The target is FlgC, a rod protein of the bacterial flagellar basal body. The site is a mostly helical surface, with exposed hydrophobic side chains bordered by polar and charged ones.

Target sequence: MDFMTAIDIGASALKAERTHLNVISMNLANAKTTRTVDGGPYRRKEVIFKETEVQSPFSKAMNSALDQEVKGVRVESVQNDRRPLKQVYEPGHPDANEEGYVSYPDINVVEEMTNMLQAMRAYEANVSTITTSKSMYSKALEIGR

Starting binder, a 63-residue minibinder: SLEEELQEEKNLKRVLKQLEASSGPEDEELLRKVREALKIVKRMIKATKKAMAEERAAEGGGQ

All the structures and binding effects here are computed, and none is measured. Each step modifies the running best, initially this starting binder. I spell out binder residues and keep three-letter names, like Arg18, for the target's.

Step 1 changes leucine 30 to alanine, glutamate 36 to leucine, alanine 37 to glutamate and arginine 43 to isoleucine. In that order, the originals touch Val109 and Met113, salt-bridge Arg121, rest on Met120 and salt-bridge Glu124. The set is predicted to make the binder far less potent. No reliable pose emerges, and lost packing, lost charge pairs or an acid facing methionine could each contribute.

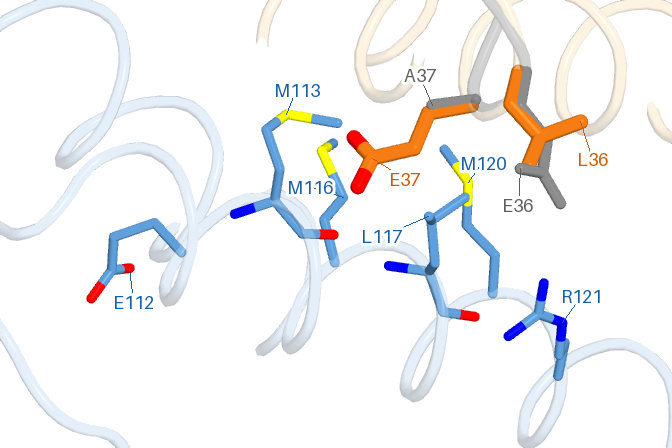
Alanine 37 to glutamate and glutamate 36 to leucine, overlaid on the earlier pose near Met120 and Arg121, with old side chains gray, new ones orange and target residues blue. These views use one predicted model apiece and draw its polar contacts as dashes; some don't hold up in repeat predictions, and the text doesn't count them.

Step 2 changes glutamate 5 to aspartate, glutamine 18 to alanine, and both alanine 37 and arginine 43 to valine. Glutamate 5 pairs with Arg18, glutamine 18 has no lasting contact, and the others meet Met120 and Glu124. In the model, this binder badly underperforms the running best. Its placement is uncertain, so I can't apportion blame.

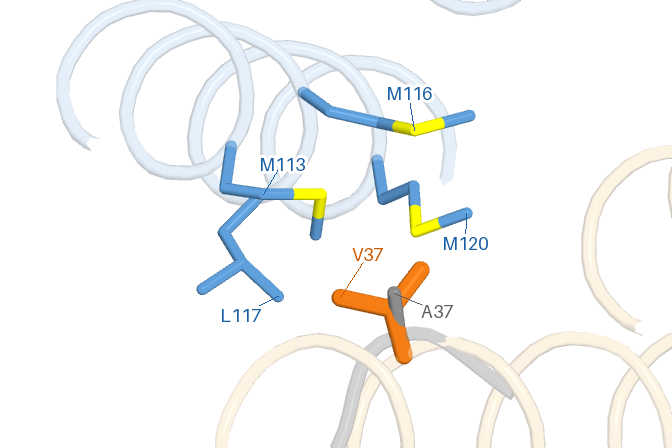
Alanine 37 to valine, overlaid on the earlier pose beside Met116 and Met120.

Step 3 changes glutamate 8 to tyrosine and glutamate 36 to lysine. The former lies against Leu21 and Asn22, hydrogen-bonding to the Asn22 backbone, while the latter touches Leu117 and pairs with Arg121. The bottom line is poorer predicted binding. There is no dependable pose, but the ring may fit awkwardly, or lysine may repel Arg121.

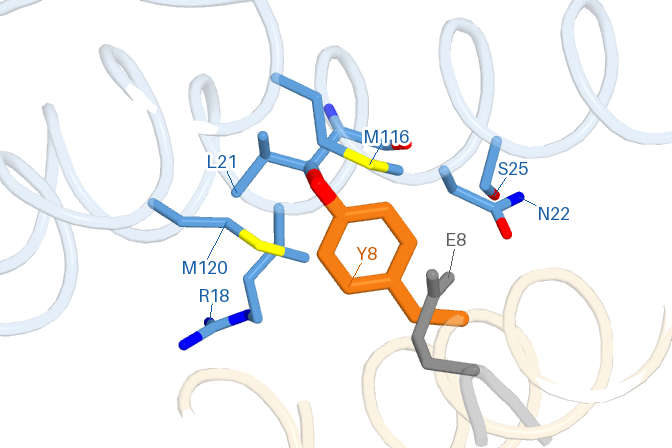
Glutamate 8 to tyrosine, with Leu21 and Asn22.

Step 4 changes valine 34 to histidine, isoleucine 40 to methionine, valine 41 to phenylalanine and arginine 43 to tyrosine. The originals respectively contact Met113, contact Met120, graze Met120 and pair with Glu124. Predicted potency falls steeply. The model can't settle on a pose, possibly because the new rings crowd the second helix's binding face.

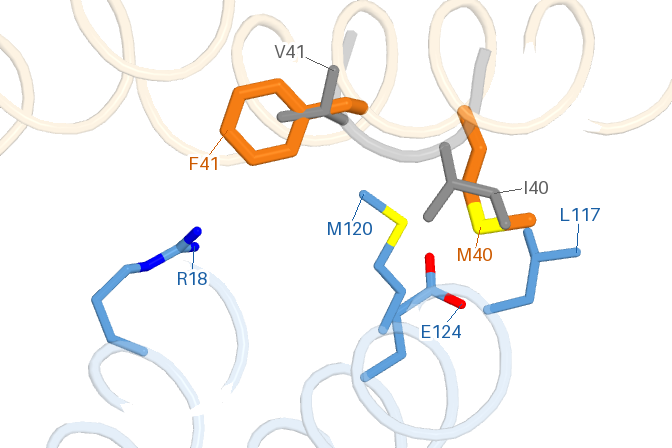
Isoleucine 40 to methionine and valine 41 to phenylalanine, overlaid on the earlier pose near Met120 and Glu124.

Step 5 changes only glutamate 4, which leans on Arg18, to isoleucine. The variant is computed to trail the running best by a long way. It has no trustworthy pose, though an acid plausibly suits that positively charged neighbor better than a hydrocarbon does.

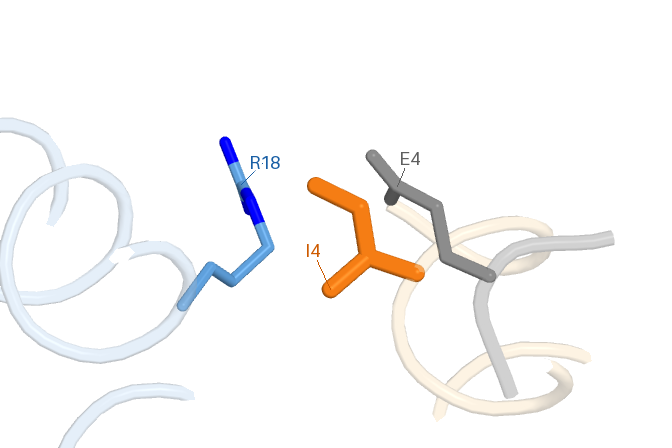
Glutamate 4 to isoleucine, beside Arg18.

Step 6 isolates alanine 37 to valine, where the methyl group sits against Met120. The verdict is much poorer predicted binding, with no convincing pose. I infer that space is tight here, and valine is also a weaker helix former. This change alone could account for step 2.

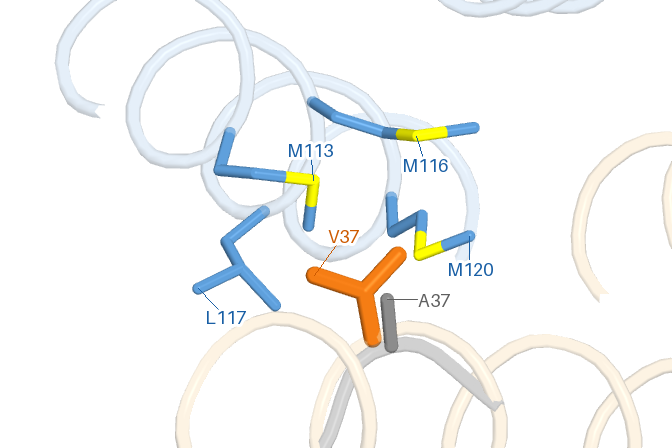
Alanine 37 to valine, overlaid on the earlier pose among Met113, Leu117 and Met120.

Step 7 changes glutamate 36, the partner of Leu117 and Arg121, to serine. This is expected to leave the binder far less potent. No clear pose results, and serine may give up both useful negative charge and helix stability.

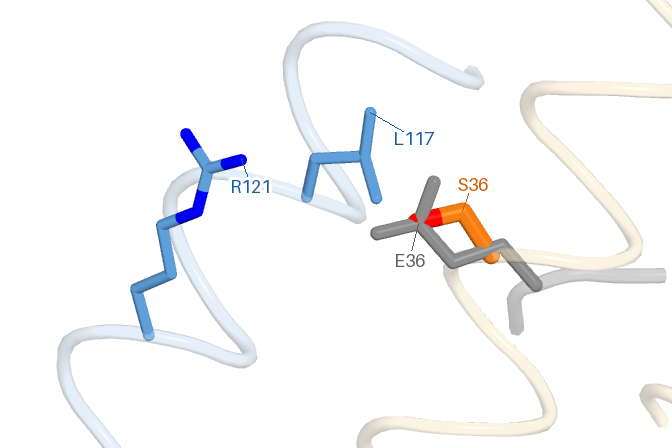
Glutamate 36 to serine, with Leu117 and Arg121.

Step 8 changes glutamate 8 to alanine, asparagine 11 to leucine, leucine 12 to phenylalanine and isoleucine 40 to leucine. The originals respectively meet Leu21 and Asn22, hydrogen-bond to Ser25, touch Met116 and touch Met120. The modelled binder falls far short of the running best. Without a firm pose, the lost hydrogen bonds and added bulk are only suspects.

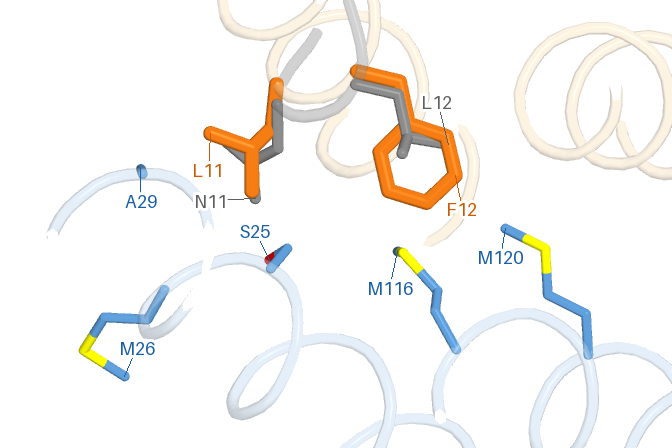
Asparagine 11 to leucine and leucine 12 to phenylalanine, overlaid on the earlier pose near Ser25 and Met116.

Step 9 changes glutamate 8 to tyrosine, glutamine 18 to phenylalanine, glutamate 36 to arginine and arginine 43 to glutamine. Glutamine 18 makes no regular contact, glutamate 8 meets Leu21 and Asn22, and the others pair with Arg121 and Glu124. The net result is much poorer predicted binding. The pose is unresolved, and as in step 3, tyrosine 8 comes with a positive charge at 36, so their effects can't be separated.

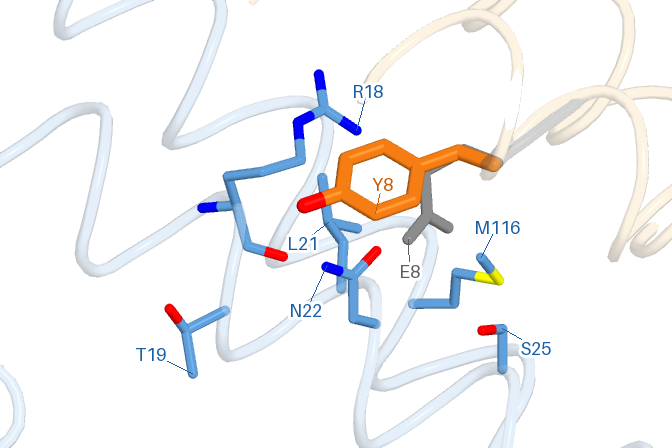
Glutamate 8 to tyrosine, overlaid on the earlier pose near Leu21 and Asn22.

Step 10 changes glutamate 8 to isoleucine, again at the spot against Leu21 and Asn22. This is predicted to make the binder far more potent, and it becomes the running best. Isoleucine keeps both neighbors but gives up the backbone hydrogen bond. A compact hydrophobic group probably suits Leu21 better than a partly buried charge does.

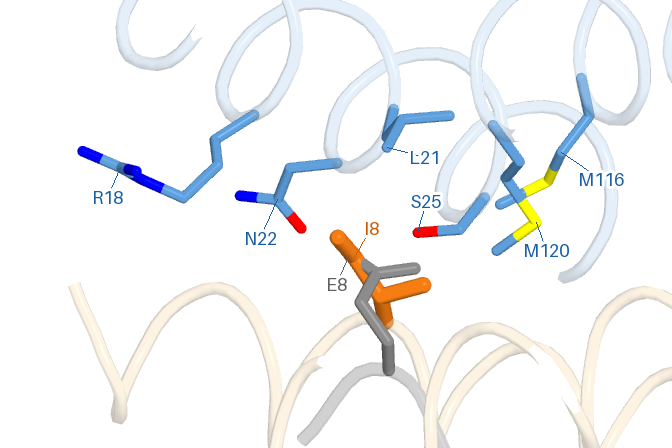
Glutamate 8 to isoleucine, with Leu21, Asn22 and Met116.

Step 11 changes isoleucine 8 to leucine, asparagine 11 to glutamine, valine 34 to phenylalanine and glutamate 36 to serine. The originals respectively contact Leu21 and Asn22, Ser25 and Ala29, Met113, and Leu117 and Arg121. The variant greatly underperforms the running best in the model and lacks a credible pose. Serine 36 was already costly alone, so this says little about the others.

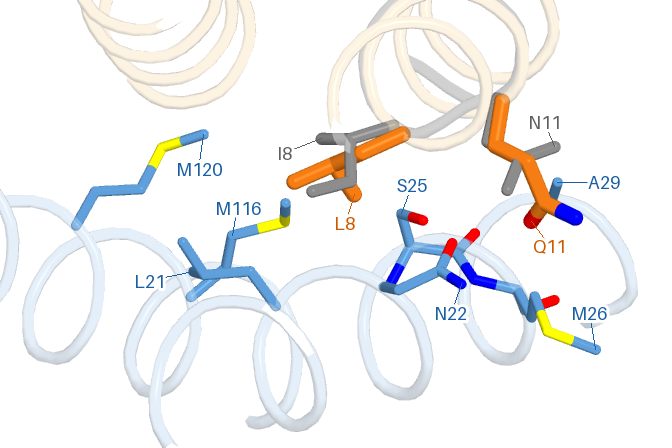
Isoleucine 8 to leucine and asparagine 11 to glutamine, overlaid on the earlier pose near Leu21 and Ser25.

Step 12 changes glycine 24 to leucine and alanine 37 to histidine. The glycine sits in a loop with no persistent target contact, and the alanine faces Met120. It comes down to much poorer predicted binding, with no well-defined pose. Crowding at 37 would fit step 6, although the loop may also need its flexible glycine.

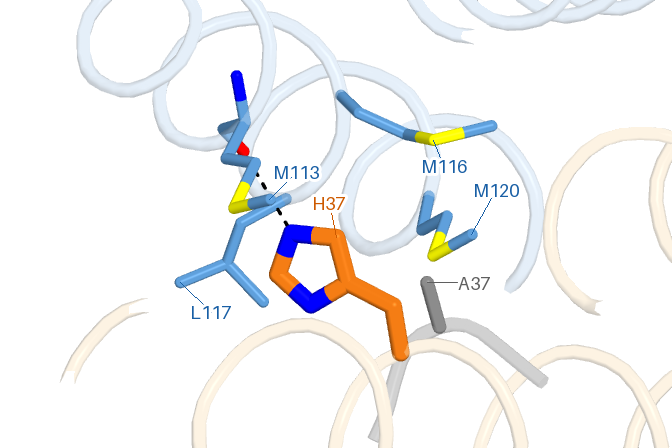
Alanine 37 to histidine, with Met116, Leu117 and Met120.

Step 13 changes serine 1, which only brushes Arg18, to glutamate. The binder is expected to be less potent. Yet the glutamate rests on Arg18 and forms a salt bridge with it, and valine 41 now contacts Met120. These contacts don't explain the loss.

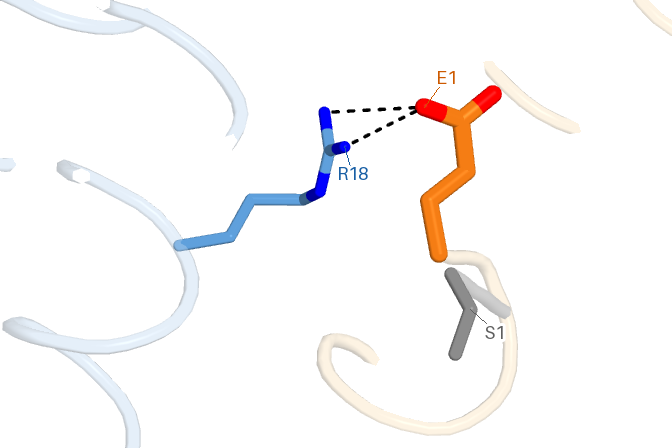
Serine 1 to glutamate, beside Arg18.

Step 14 changes valine 15 to phenylalanine and serine 22 to glutamate. The valine touches Leu28 and Ala29, while the serine has no stable partner. The modelled binder outperforms the running best, and both changes carry forward. Phenylalanine reaches from Leu28 to Val109 and Met113, glutamate salt-bridges Lys32, and leucine 30 picks up Val110. Either fuller hydrophobic packing or the new charge pair could be responsible.

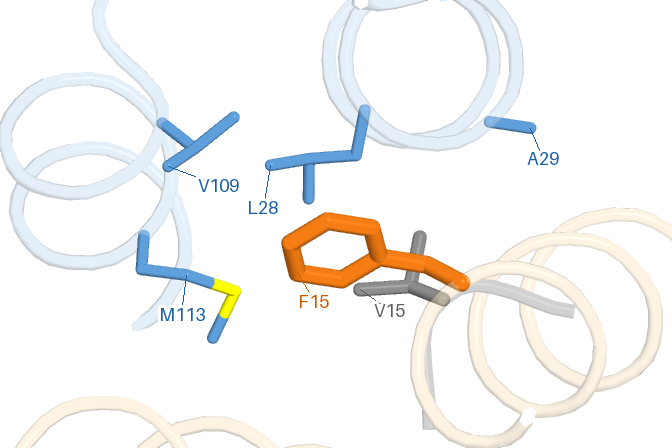
Valine 15 to phenylalanine, among Leu28, Val109 and Met113.

Step 15 changes leucine 12 to methionine, leucine 30 to arginine, alanine 37 to lysine and methionine 44 to leucine. The originals respectively cover Met116, the Val109/Val110/Met113 patch, Met120, and Leu21 with Tyr123. The upshot is much poorer predicted binding. No pose is reliable, but long, charged side chains on hydrophobic surface are a likely problem.

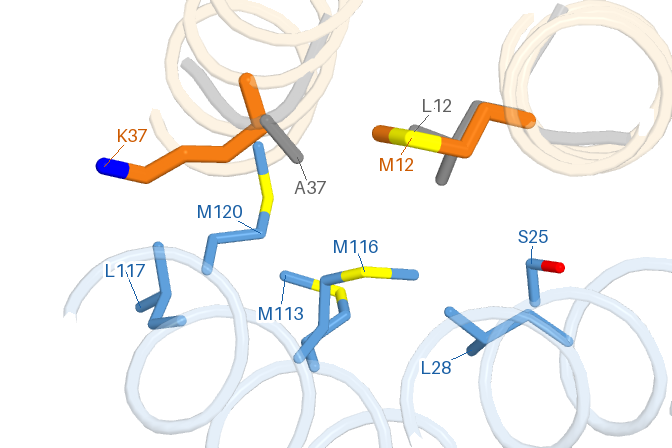
Alanine 37 to lysine and leucine 12 to methionine, overlaid on the earlier pose near Met116 and Met120.

Step 16 changes isoleucine 8 to threonine, asparagine 11 to histidine, arginine 43 to tyrosine and glutamate 55 to arginine. The first three engage Leu21 and Asn22, Ser25 and Ala29, and Glu124, while glutamate 55 has no regular contact. Predicted potency drops. Threonine hydrogen-bonds to Asn22 but leaves Leu21, and histidine keeps the Ser25 bond and adds Met26. Neither tyrosine 43 nor arginine 55 holds onto the target, and glutamate 4 trades a salt bridge with Arg18 for Thr19 and Asn22. The new polar contacts may not repay the lost packing on Leu21.

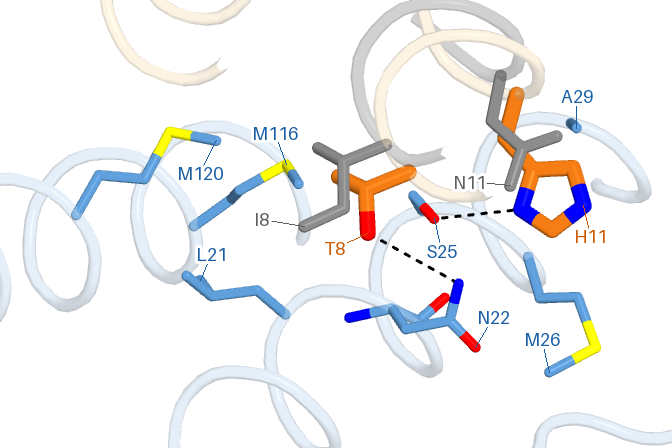
Asparagine 11 to histidine and isoleucine 8 to threonine, with Leu21, Asn22 and Ser25.

Step 17 changes leucine 30 to phenylalanine, lysine 33 to isoleucine, glutamate 36 to aspartate and isoleucine 40 to tryptophan. The leucine covers Val109, Val110 and Met113, and the lysine lies along Met113 and Leu117 while hydrogen-bonding to Thr114. The glutamate meets Leu117 and Arg121, and the isoleucine meets Met120 and Glu124. This binder is computed to beat the running best and replaces it.

Phenylalanine keeps the same patch, isoleucine 33 retains only Leu117, and aspartate makes no lasting contact. Tryptophan spreads over Leu21, Met120, Tyr123 and Glu124, hydrogen-bonding to Glu124, which makes it a plausible but untested source of the gain. The salt bridges from binder positions 4, 36 and 43 all disappear, so they seem dispensable in this setting.

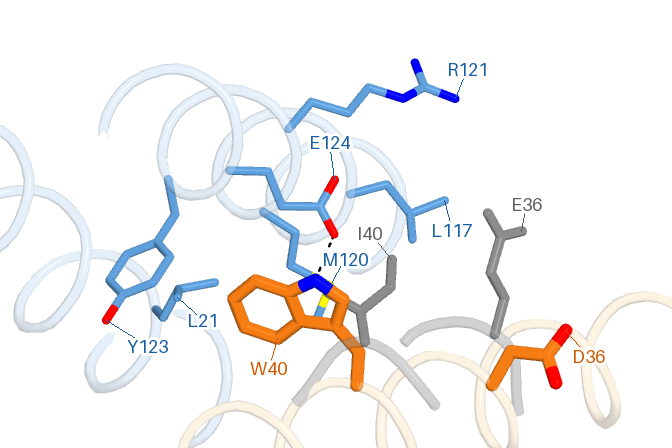
Isoleucine 40 to tryptophan and glutamate 36 to aspartate, with Met120, Arg121, Tyr123 and Glu124.

The best design overall combines steps 10, 14 and 17, and is predicted to bind far better than the start, with a confidently modelled interface.

Final binder: SLEEELQIEKNLKRFLKQLEAESGPEDEEFLRIVRDALKWVKRMIKATKKAMAEERAAEGGGQ

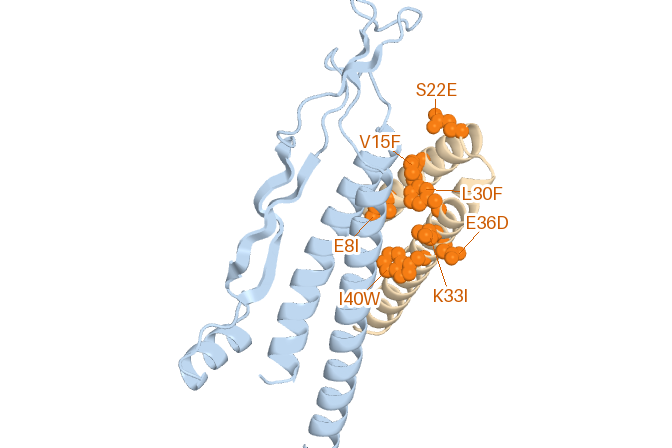
The final complex, with the target pale blue, the binder pale orange and side chains that differ from the start as orange spheres.

For this target, the predictions favor hydrophobic coverage from both binder helices. The clearest case is isoleucine 8 against Leu21. Aromatics at 15, 30 and 40 appear to suit the surface running from Leu28 and Val109 to Met120 and Tyr123, though each arrived with other changes. Leucine 12, isoleucine 33, valine 34 and methionine 44 complete that face, and position 37 is best left as alanine.

Around the edge, the predictions favor acids at 4 and 5 near Arg18 and Thr19, a hydrogen-bonding residue at 11 for Ser25, and glutamate 22 by Lys32. Position 36 fares best when acidic, even without its salt bridge. Avoid bulk at 37 and charges on the hydrophobic face, and don't assume that an extra salt bridge or hydrogen bond will improve predicted binding.